The target is a metal-sensing transcriptional repressor from Actinomycetota.

Target sequence: MKGKTAVAKNSHALEDQEQLDAVIKRMKRAQGQVAAVVRMLEEGRSCEEVVHQMAAVGKAVNTAAFTLISASLKECLIEDGRDLDQTTEKLQKLFLSLA

Starting antibody Fv, numbered sequentially along each chain: VH: EVQLVESGGGLVQPGGSLRLSCAASGYTFTDYYINWVRQAPGKGLEWVGRIFPEEDDIQYSGKFKGRFTISADTSKNTAYLQMNSLRAEDTAVYYCARLDDDGEGGLDVWGQGTLVTVSS VL: DIQMTQSPSSLSASVGDRVTITCRSSQSINLDDPFNSLEWYQQKPGKAPKLLIYKASNLQSGVPSRFSGSGSGTDFTLTISSLQPEDFATYYCFQSDMLTATFGQGTKVEIK

Predicted complex (target, then binder):
């Protein structure tokens, strides 16, 4: 288990309200896209139509995650005194979890 | 200033093809849906479809039966409407419009439109 | 697709009149769902449409307060409380959700 200091560095909440609002907006839209997929399945839409819509959902979630990660990295670099190596490692793991 | 400018309209024969462009400026192109809306002479507005450019999230009106394709080029801040197998009833002014979902909905910015005439 | 039917198709009115235009959808529109939308647009000849009302009842920025929207379910109304000379135009309702969108056929408001 990593130490308390490492967990605190990795738990930074995004302070940039414009970027946070952008991530929230993208996630709210993704939520609606999932509901649309359910409706398409209930209506008997073609597999091709449904899978295409599912692909758009995946892109929406990944774009939101990339936005969040990028904004969080920017804030960590501005806050002097952060352990840059450990923060970079955590963000790298987060990027890999999206692959 | 947020602006949308359509181009690519003109005269085309039935069965032909035409690609319309919607050039966007003054905002973050990848964060908003672009809608295509058309209006035949003397008629009402008709929704054609929309795209969310960052994700290729695209919906179409069922009326066009796959003859129209919407796409976007995020490096050029431009959306496209590819029209194939054109018919006389496709004669219309074609508008693009941005959906402002930050205000919980609405096509808040429109281009001036581009005229497509399908005639032999 | 949802059908949107406007009433009346046209009307004649004088400056100062109260004007009411209705829009009826073929299916109920649940506006508590954030992905459902009902909007009103104004269009003058040779011009692009202009957004007036979004989410059935919210006034778009820059639109005069004489315009108002109301309704729920299948029945929606645009009201102009005191018609002005610049309000002679065609008005459209518009419904959208995550899969599709539909304009009403329009209502032309003419000077009497």
């Amino acid at each position: 288990m990593k130490g308390k200091t490492a967990v605190a560095k990795n738990s930074h909440a995004l302070e940039d309200q414009e970027q946070l609002d952008a991530v929230i907006k993208r996630m709210k839209r993704a939520q609606g896209q999932v509901a649309a997929v359910v409706r398409m399945l209930e209506e008997g839409r073609s597999c091709e139509e449904v899978v295409h819509q599912m692909a758009a959902v995946g892109k929406a979630v990944n774009t939101a995650a990339f936005t969040l990660i990028s904004a969080s990295l920017k804030e960590c670099l501005i806050e002097d005194g952060r352990d840059l190596d450990q923060t970079t490692e955590k963000l790298q793991k987060l990027f890999l979890s999206l692959a | 200033e947020v602006q949308l400018v359509e181009s690519g309209g003109g005269l085309v024969q039935p069965g032909g093809s035409l690609r319309l462009s919607c050039a966007a400026s003054g905002y973050t192109f990848t964060d908003y849906y672009i809608n295509w809306v058309r209006q035949a002479p003397g008629k009402g507005l008709e929704w054609v479809g929309r795209i969310f450019p960052e994700e290729d999230d695209i919906q179409y009106s069922g009326k066009f039966k796959g003859r129209f394709t919407i796409s976007a080029d995020t490096s050029k801040n431009t959306a496209y409407l590819q029209m194939n197998s054109l018919r006389a009833e496709d004669t219309a002014v074609y508008y693009c419009a941005r959906l402002d979902d930050d205000g919980e909905g609405g096509l808040d910015v429109w281009g001036q439109g581009t005229l497509v005439t399908v005639s032999s | 697709d949802i059908q949107m039917t406007q009433s009346p198709s046209s009307l004649s009115a004088s400056v100062g009149d109260r004007v009411t235009i209705t829009c009826r959808s073929s299916q109920s529109i649940n506006l508590d769902d954030p992905f459902n939308s009902l909007e009103w647009y104004q269009q003058k000849p040779g011009k692009a449409p202009k957004l007036l009302i979004y989410k059935a009842s919210n006034l778009q920025s820059g639109v005069p307060s004489r315009f108002s929207g109301s309704g729920s379910g299948t029945d929606f109304t645009l009201t102009i409380s005191s018609l002005q000379p610049e309000d002679f135009a065609t008005y459209y309702c518009f419904q959208s959700d995550m899969l599709t969108a539909t304009f009403g056929q329009g209502t032309k408001v003419e000077i009497k």

Every structure and binding outcome here is computed, and none has been measured.

It would seem that heavy-chain Glu55 to Asp and Asp57 to Lys, with light-chain Leu99 to Phe, leave predicted affinity far below that of the start. In the starting design, both heavy-chain acids form salt bridges with the target's Arg29, while Leu99 rests against Ala36, Arg39 and Met40. The variant has no reliable placement. A lysine near that arginine could be repelled, but the three effects cannot be separated.

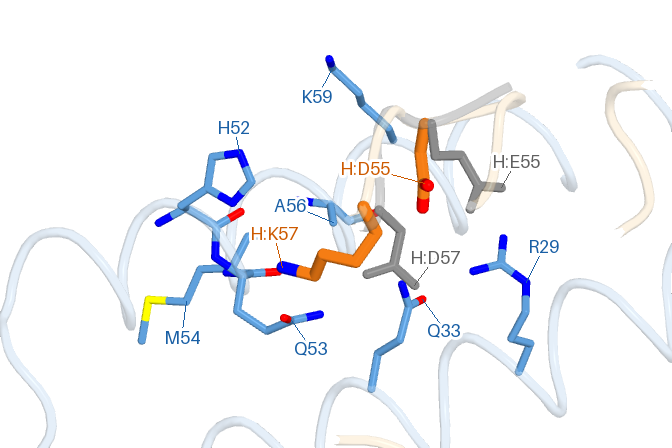
Heavy-chain Glu55 to Asp and Asp57 to Lys, overlaid on the earlier pose near target Arg29 and Gln53, with old side chains gray, new ones orange and target residues blue. Only one of the repeated predictions is pictured each time, with dashes for its possible hydrogen bonds; the text follows the consensus of the predictions, so the two can differ.

Consider heavy-chain Glu54 to Asp, which tends to leave predicted binding alone. The glutamate lies against the target's Thr63, whereas the shorter aspartate pairs with Arg26, and nearby backbone hydrogen bonds appear. The trade seems even, so we keep the starting design.

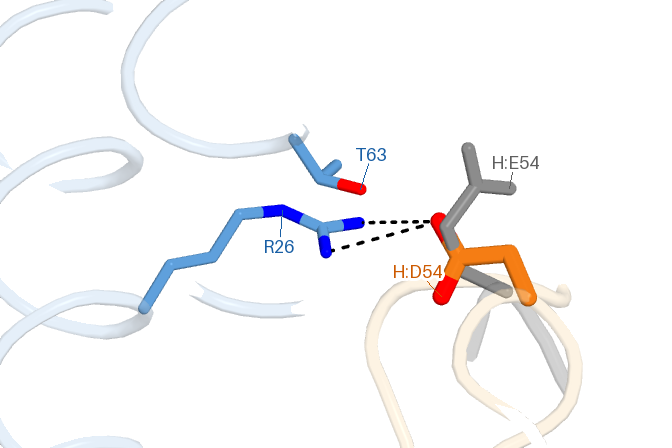
Heavy-chain Glu54 to Asp, with target Arg26 and Thr63.

Heavy-chain Gln59 to Phe, with light-chain Phe35 to Ile and Leu99 to Val: modeled binding deteriorates. Gln59 only grazes the target, but Phe35 covers its Lys28, Arg29 and Gly32. Smaller, branched side chains at both light-chain positions may cover the target helix less well, though the new pose is too uncertain to tell.

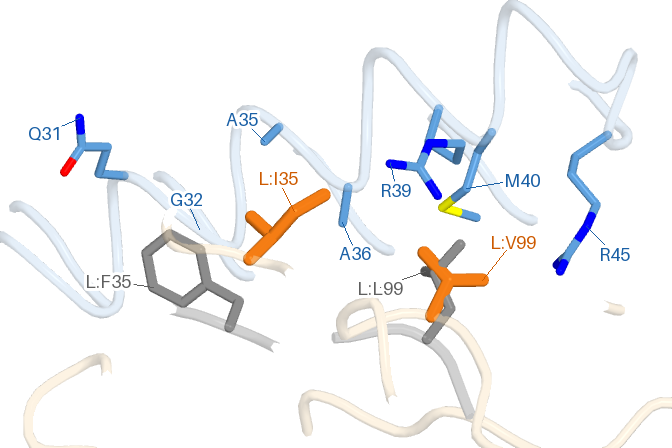
Light-chain Phe35 to Ile and Leu99 to Val, with target Gly32, Ala36, Arg39 and Met40.

Introducing heavy-chain Thr30 to Gln and Phe52 to Tyr, with light-chain Leu99 to Tyr, lowers predicted affinity. Thr30 originally brushes the target's Arg26, and Phe52 leans on Arg29. All three replacements are larger and might crowd the interface, but no trustworthy complex emerges to show it.

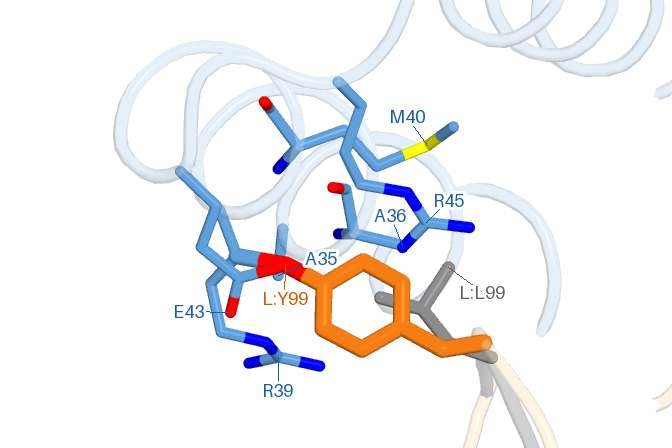
Light-chain Leu99 to Tyr, with target Ala36, Arg39 and Met40.

The modeled complex suggests that heavy-chain Glu55 to Gln and Asp57 to Thr, with light-chain Asp97 to Gln, loosen binding greatly. The original acids pair with the target's Arg26, Arg29 and, in the case of Asp97, Arg39. The variant's position is unresolved, but removing so much negative charge opposite a basic surface is a plausible cause.

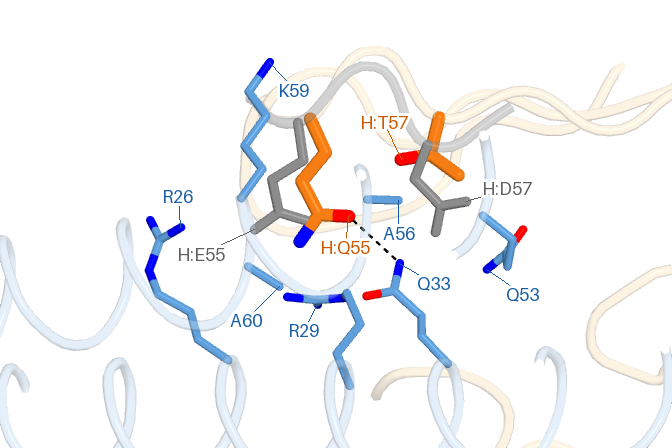
Heavy-chain Glu55 to Gln and Asp57 to Thr, with target Arg26, Arg29 and Gln33.

If heavy-chain Thr30 to Arg and Phe52 to Trp are introduced with light-chain Leu99 to Tyr, the predicted verdict is severe impairment. We enlarge the same three positions as before, now also placing a positive charge near the target's Arg26. Crowding or repulsion could contribute, but there are no dependable new contacts to inspect.

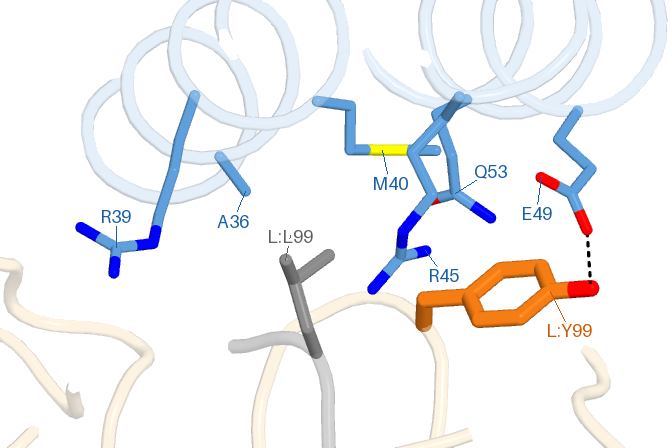
Light-chain Leu99 to Tyr, with target Arg39, Met40 and Arg45.

It would seem that heavy-chain Tyr33 to Phe, with light-chain Asn58 to Ser and Met98 to Glu, leaves predicted affinity about where it was. Phe33 sits more fully against the target's Arg29, and position 58 stays out of contact. Residue 98 moves from Gly32 and Gln33 toward Ala35 and Ala36, and forms a salt bridge with Arg39. Again a new ion pair brings no net gain, and the starting design stays.

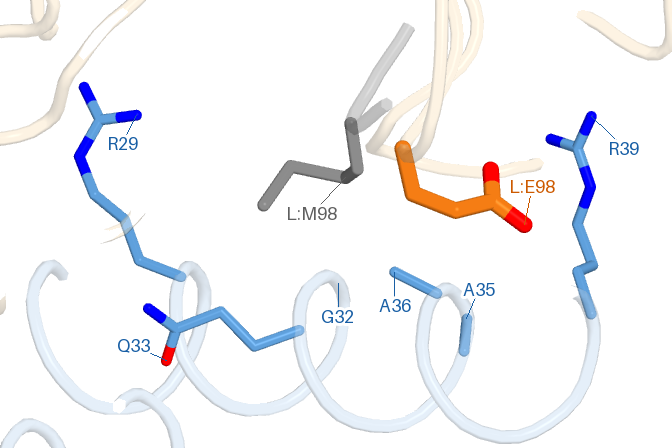
Light-chain Met98 to Glu, with target Gly32, Gln33, Ala36 and Arg39.

Consider heavy-chain Thr30 to Trp and Glu55 to Trp, with light-chain Phe35 to Gln, which together tend to worsen predicted binding. Tryptophan cannot reproduce Glu55's salt bridges to the target's Arg26 and Arg29, and glutamine lacks the flat face Phe35 presents to the helix. Either loss could matter, although the variant's docking is uncertain.

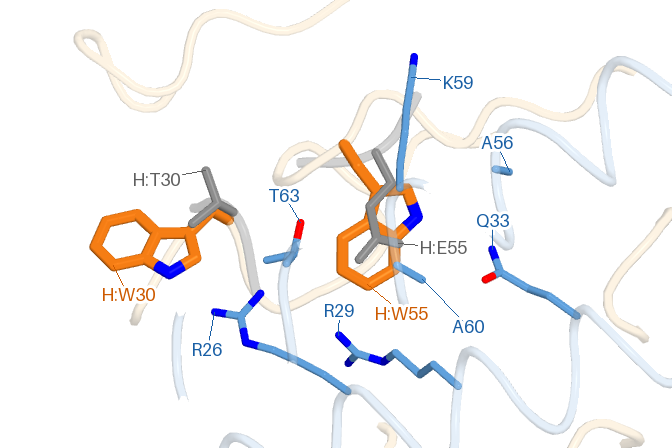
Heavy-chain Glu55 to Trp and Thr30 to Trp, with target Arg26, Arg29 and Ala60.

Heavy-chain Glu54 to Asp, Asp56 to Asn and Asp57 to Trp: predicted binding improves. Position 57 gives up its salt bridge to the target's Arg29 and its hydrogen bonds, and the indole instead spreads over Gln33, Ala36, Val37, Gln53 and Ala56. Asn56 makes a backbone hydrogen bond to His52, which Asp56 only skimmed, while Asp54 has little contact. Heavy-chain Glu55 and Ile58 gain hydrogen bonds to Gln33 and Gln53.

Burying this partly nonpolar patch between the target's helices is an appealing explanation, though the tryptophan is not tested alone. All three substitutions go forward as the best design so far.

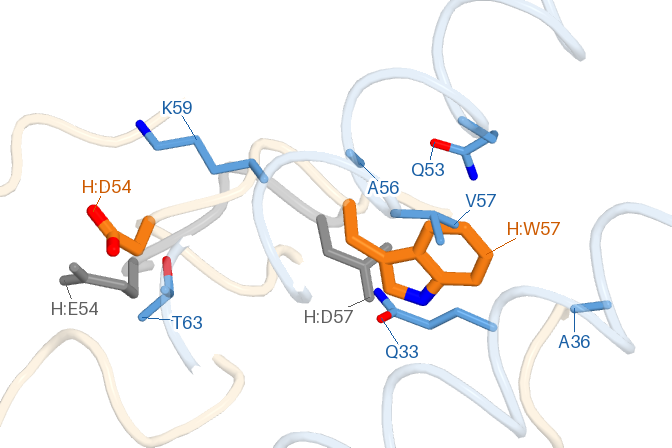
Heavy-chain Asp57 to Trp and Glu54 to Asp, with target Gln33, Ala36, Gln53, Ala56 and Thr63.

Introducing heavy-chain Tyr33 to Met and Gln59 to Met, with light-chain Asp97 to Ser, sharply lowers predicted affinity. Met33 settles against the target's Arg29, and Met59 stays as peripheral as the glutamine. The visible loss is Asp97's salt bridge to Arg39, which serine does not replace. That may contribute, but the contacts hardly explain so large a drop.

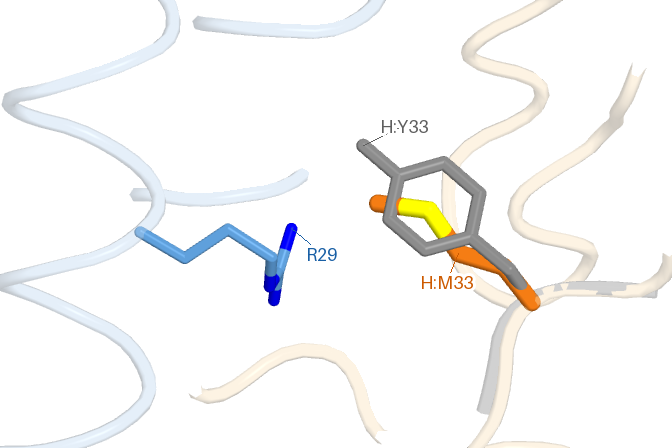
Heavy-chain Tyr33 to Met, with target Arg29.

The modeled complex suggests that heavy-chain Tyr33 to Glu, with light-chain Phe35 to Leu and Leu99 to Asp, loosens binding drastically. No convincing arrangement is found. Phe35's ring no longer covers the target's Gly32, and a charge replaces the leucine beside Ala36 and Met40. Nearby arginines, it appears, are not enough to make every added acid useful.

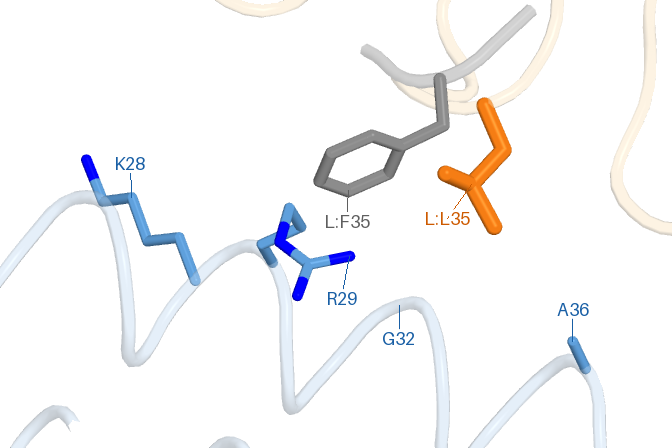
Light-chain Phe35 to Leu, overlaid on the earlier pose, with target Lys28, Arg29 and Gly32.

If heavy-chain Phe52 to Glu is introduced with light-chain Met98 to Ala and Leu99 to Tyr, the expected result is much weaker binding. Phe52 lies along the target's Arg29, and Met98 and Leu99 cover the stretch from Gly32 to Met40. Disturbing all this packing at once may be the problem, but the model cannot place the variant with confidence.

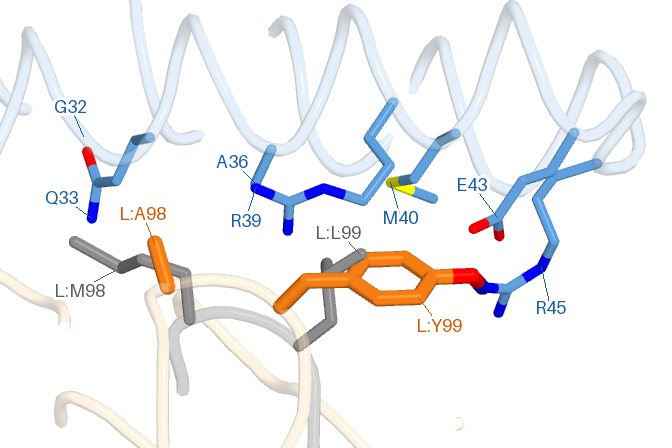
Light-chain Leu99 to Tyr and Met98 to Ala, with target Gly32, Gln33, Ala36 and Met40.

It would seem that heavy-chain Asp101 to Ser and Gly105 to Pro, with light-chain Asp32 to Lys, leave predicted affinity higher. Ser101 gives up a salt bridge to the target's Lys25, while heavy-chain Tyr33 gains a hydrogen bond to Arg29. Positions 105 and 32 make no lasting target contact before or after. Proline might stiffen the third heavy-chain loop, but the contacts do not settle the cause. We carry all three forward.

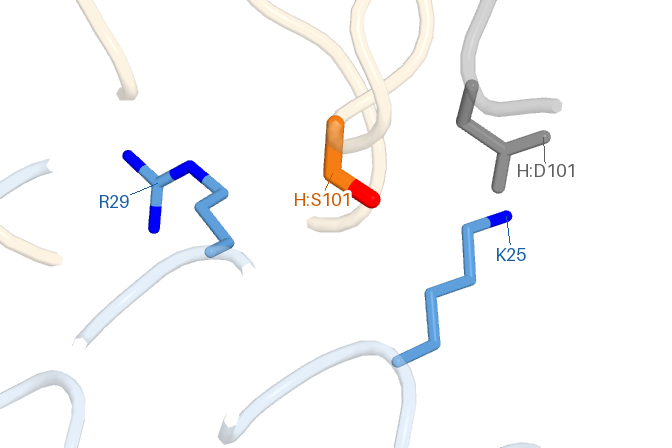
Heavy-chain Asp101 to Ser, with the old binder laid onto the new pose beside target Lys25 and Arg29.

Consider heavy-chain Tyr33 to Gln, Phe52 to Trp and Trp57 to Gln, which tend to worsen predicted binding greatly. Trp52 still lies against the target's Arg29, but Gln33 of the heavy chain loses the tyrosine's hydrogen bond to it. Gln57 merely brushes Ala56, abandoning the patch the indole covered, and heavy-chain Asp31 loses its salt bridge to Arg26. The result fits a need for broad packing at position 57.

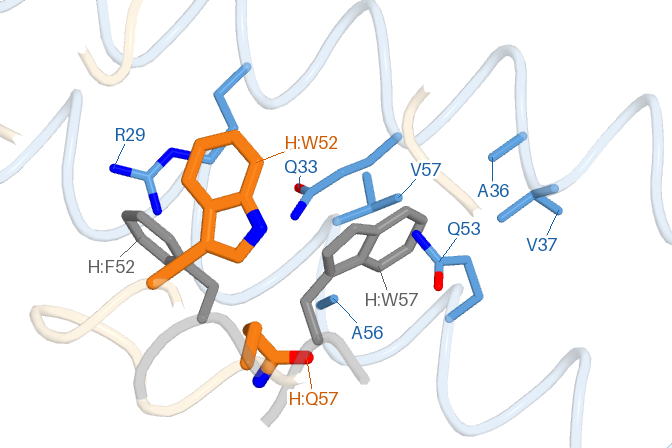
Heavy-chain Trp57 to Gln and Phe52 to Trp, with target Arg29, Gln33, Val37 and Ala56.

Heavy-chain Tyr33 to Trp and Glu55 to Phe, with light-chain Leu99 to Phe: predicted binding falls far below the best design so far. Glu55 pairs with the target's Arg29 and hydrogen-bonds to Gln33, and phenylalanine can do neither. Tyr33's hydroxyl goes too. With no credible pose, we can only suspect lost polar contacts and added bulk.

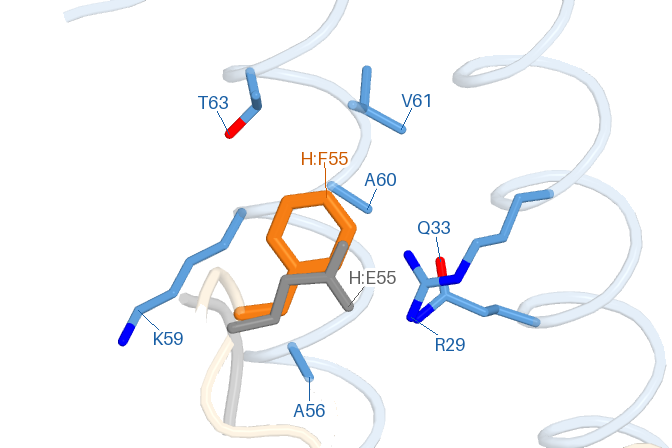
Heavy-chain Glu55 to Phe, overlaid on the earlier pose, with target Arg29, Gln33 and Ala60.

Introducing heavy-chain Asp100 to Glu keeps predicted affinity about the same. Either acid forms a salt bridge with the target's Lys25, whose flexible side chain presumably accommodates both lengths. Heavy-chain Ser101 gains a backbone hydrogen bond to Arg29, and Trp57 slips off the target's Val57. We keep the aspartate.

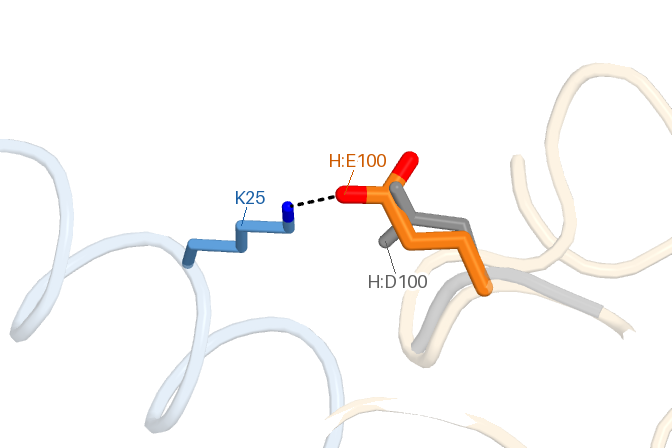
Heavy-chain Asp100 to Glu, with target Lys25.

The modeled complex suggests that heavy-chain Tyr33 to Trp, Phe52 to Trp and Trp57 to His loosen binding substantially. Both new tryptophans contact the target's Arg29, but Tyr33's hydrogen bond is gone. The smaller His57 only skims Gln33, Gln53 and Ala56, and neighboring hydrogen bonds to the two glutamines disappear. New polar contacts at Arg26 and Thr63 apparently cannot compensate.

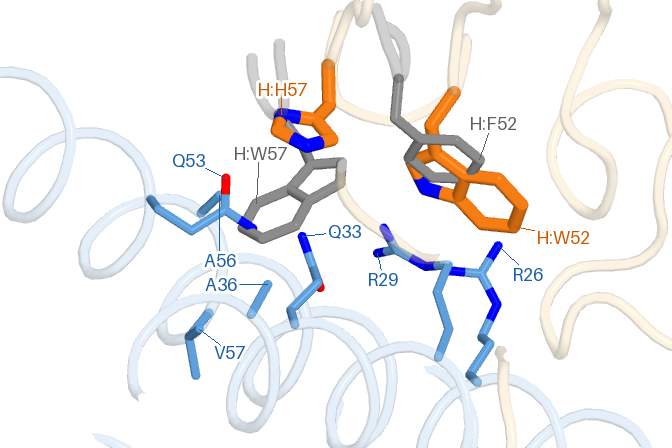
Heavy-chain Trp57 to His and Phe52 to Trp, with target Arg29, Gln33, Gln53 and Ala56.

If heavy-chain Glu55 to Asp is introduced, the predicted verdict is improvement. The aspartate preserves the salt bridge to the target's Arg29, the hydrogen bond to Gln33 and the packing on Ala56, Lys59 and Ala60. Next door, heavy-chain Asp54 now pairs with Arg26 and hydrogen-bonds to Thr63, although Trp57 loses touch with Val57. The shorter side chain may let the loop seat better. This substitution also appeared in the first variant, so that loss probably reflected its companions or the different surrounding loop. We keep it.

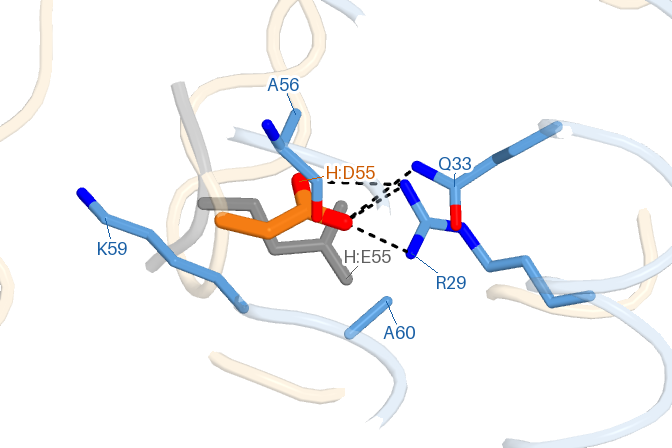
Heavy-chain Glu55 to Asp, with target Arg29, Gln33, Ala56, Lys59 and Ala60.

This is the best design overall, with a confidently modeled interface and far better predicted binding than the start. It carries heavy-chain Asp54, Asp55, Asn56, Trp57, Ser101 and Pro105, and light-chain Lys32.

Final sequence: VH: EVQLVESGGGLVQPGGSLRLSCAASGYTFTDYYINWVRQAPGKGLEWVGRIFPDDNWIQYSGKFKGRFTISADTSKNTAYLQMNSLRAEDTAVYYCARLDSDGEPGLDVWGQGTLVTVSS VL: DIQMTQSPSSLSASVGDRVTITCRSSQSINLKDPFNSLEWYQQKPGKAPKLLIYKASNLQSGVPSRFSGSGSGTDFTLTISSLQPEDFATYYCFQSDMLTATFGQGTKVEIK

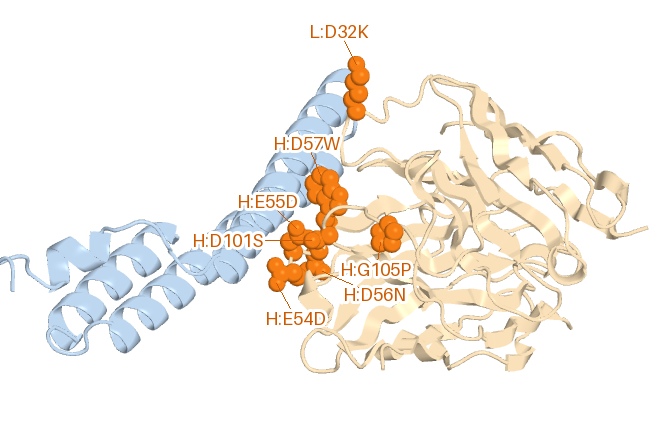
The final complex, with the target pale blue, the binder pale orange and side chains that differ from the start as orange spheres.

So what does this target want? The predictions favor well-placed acids facing its basic residues: heavy-chain Asp31 and Asp54 at Arg26, Asp55 at Arg29, and Asp100 and Asp102 at Lys25. Position 55 does best with the short acid, while position 100 accepts either length. At the edge, heavy-chain Lys65 pairs with the target's Glu49.

They also favor a large aromatic at heavy-chain 57, covering the patch around the target's Ala36, Val37 and Ala56, with backbone hydrogen bonds on either side. Heavy-chain Tyr33 and Phe52 attend Arg29, while light-chain Phe35, Met98 and Leu99 provide nonpolar cover from Lys28 to Met40. Of these, Phe33 and Glu98 are tolerated together in the starting design.

The predictions argue against removing the acid at heavy-chain 55 or light-chain 97, shrinking Trp57, or replacing Phe52, Phe35 or Leu99. Those warnings all come from combined substitutions, so each is provisional. Extra salt bridges alone do not ensure a gain: what the predictions favor is charge in the right places around a well-packed center.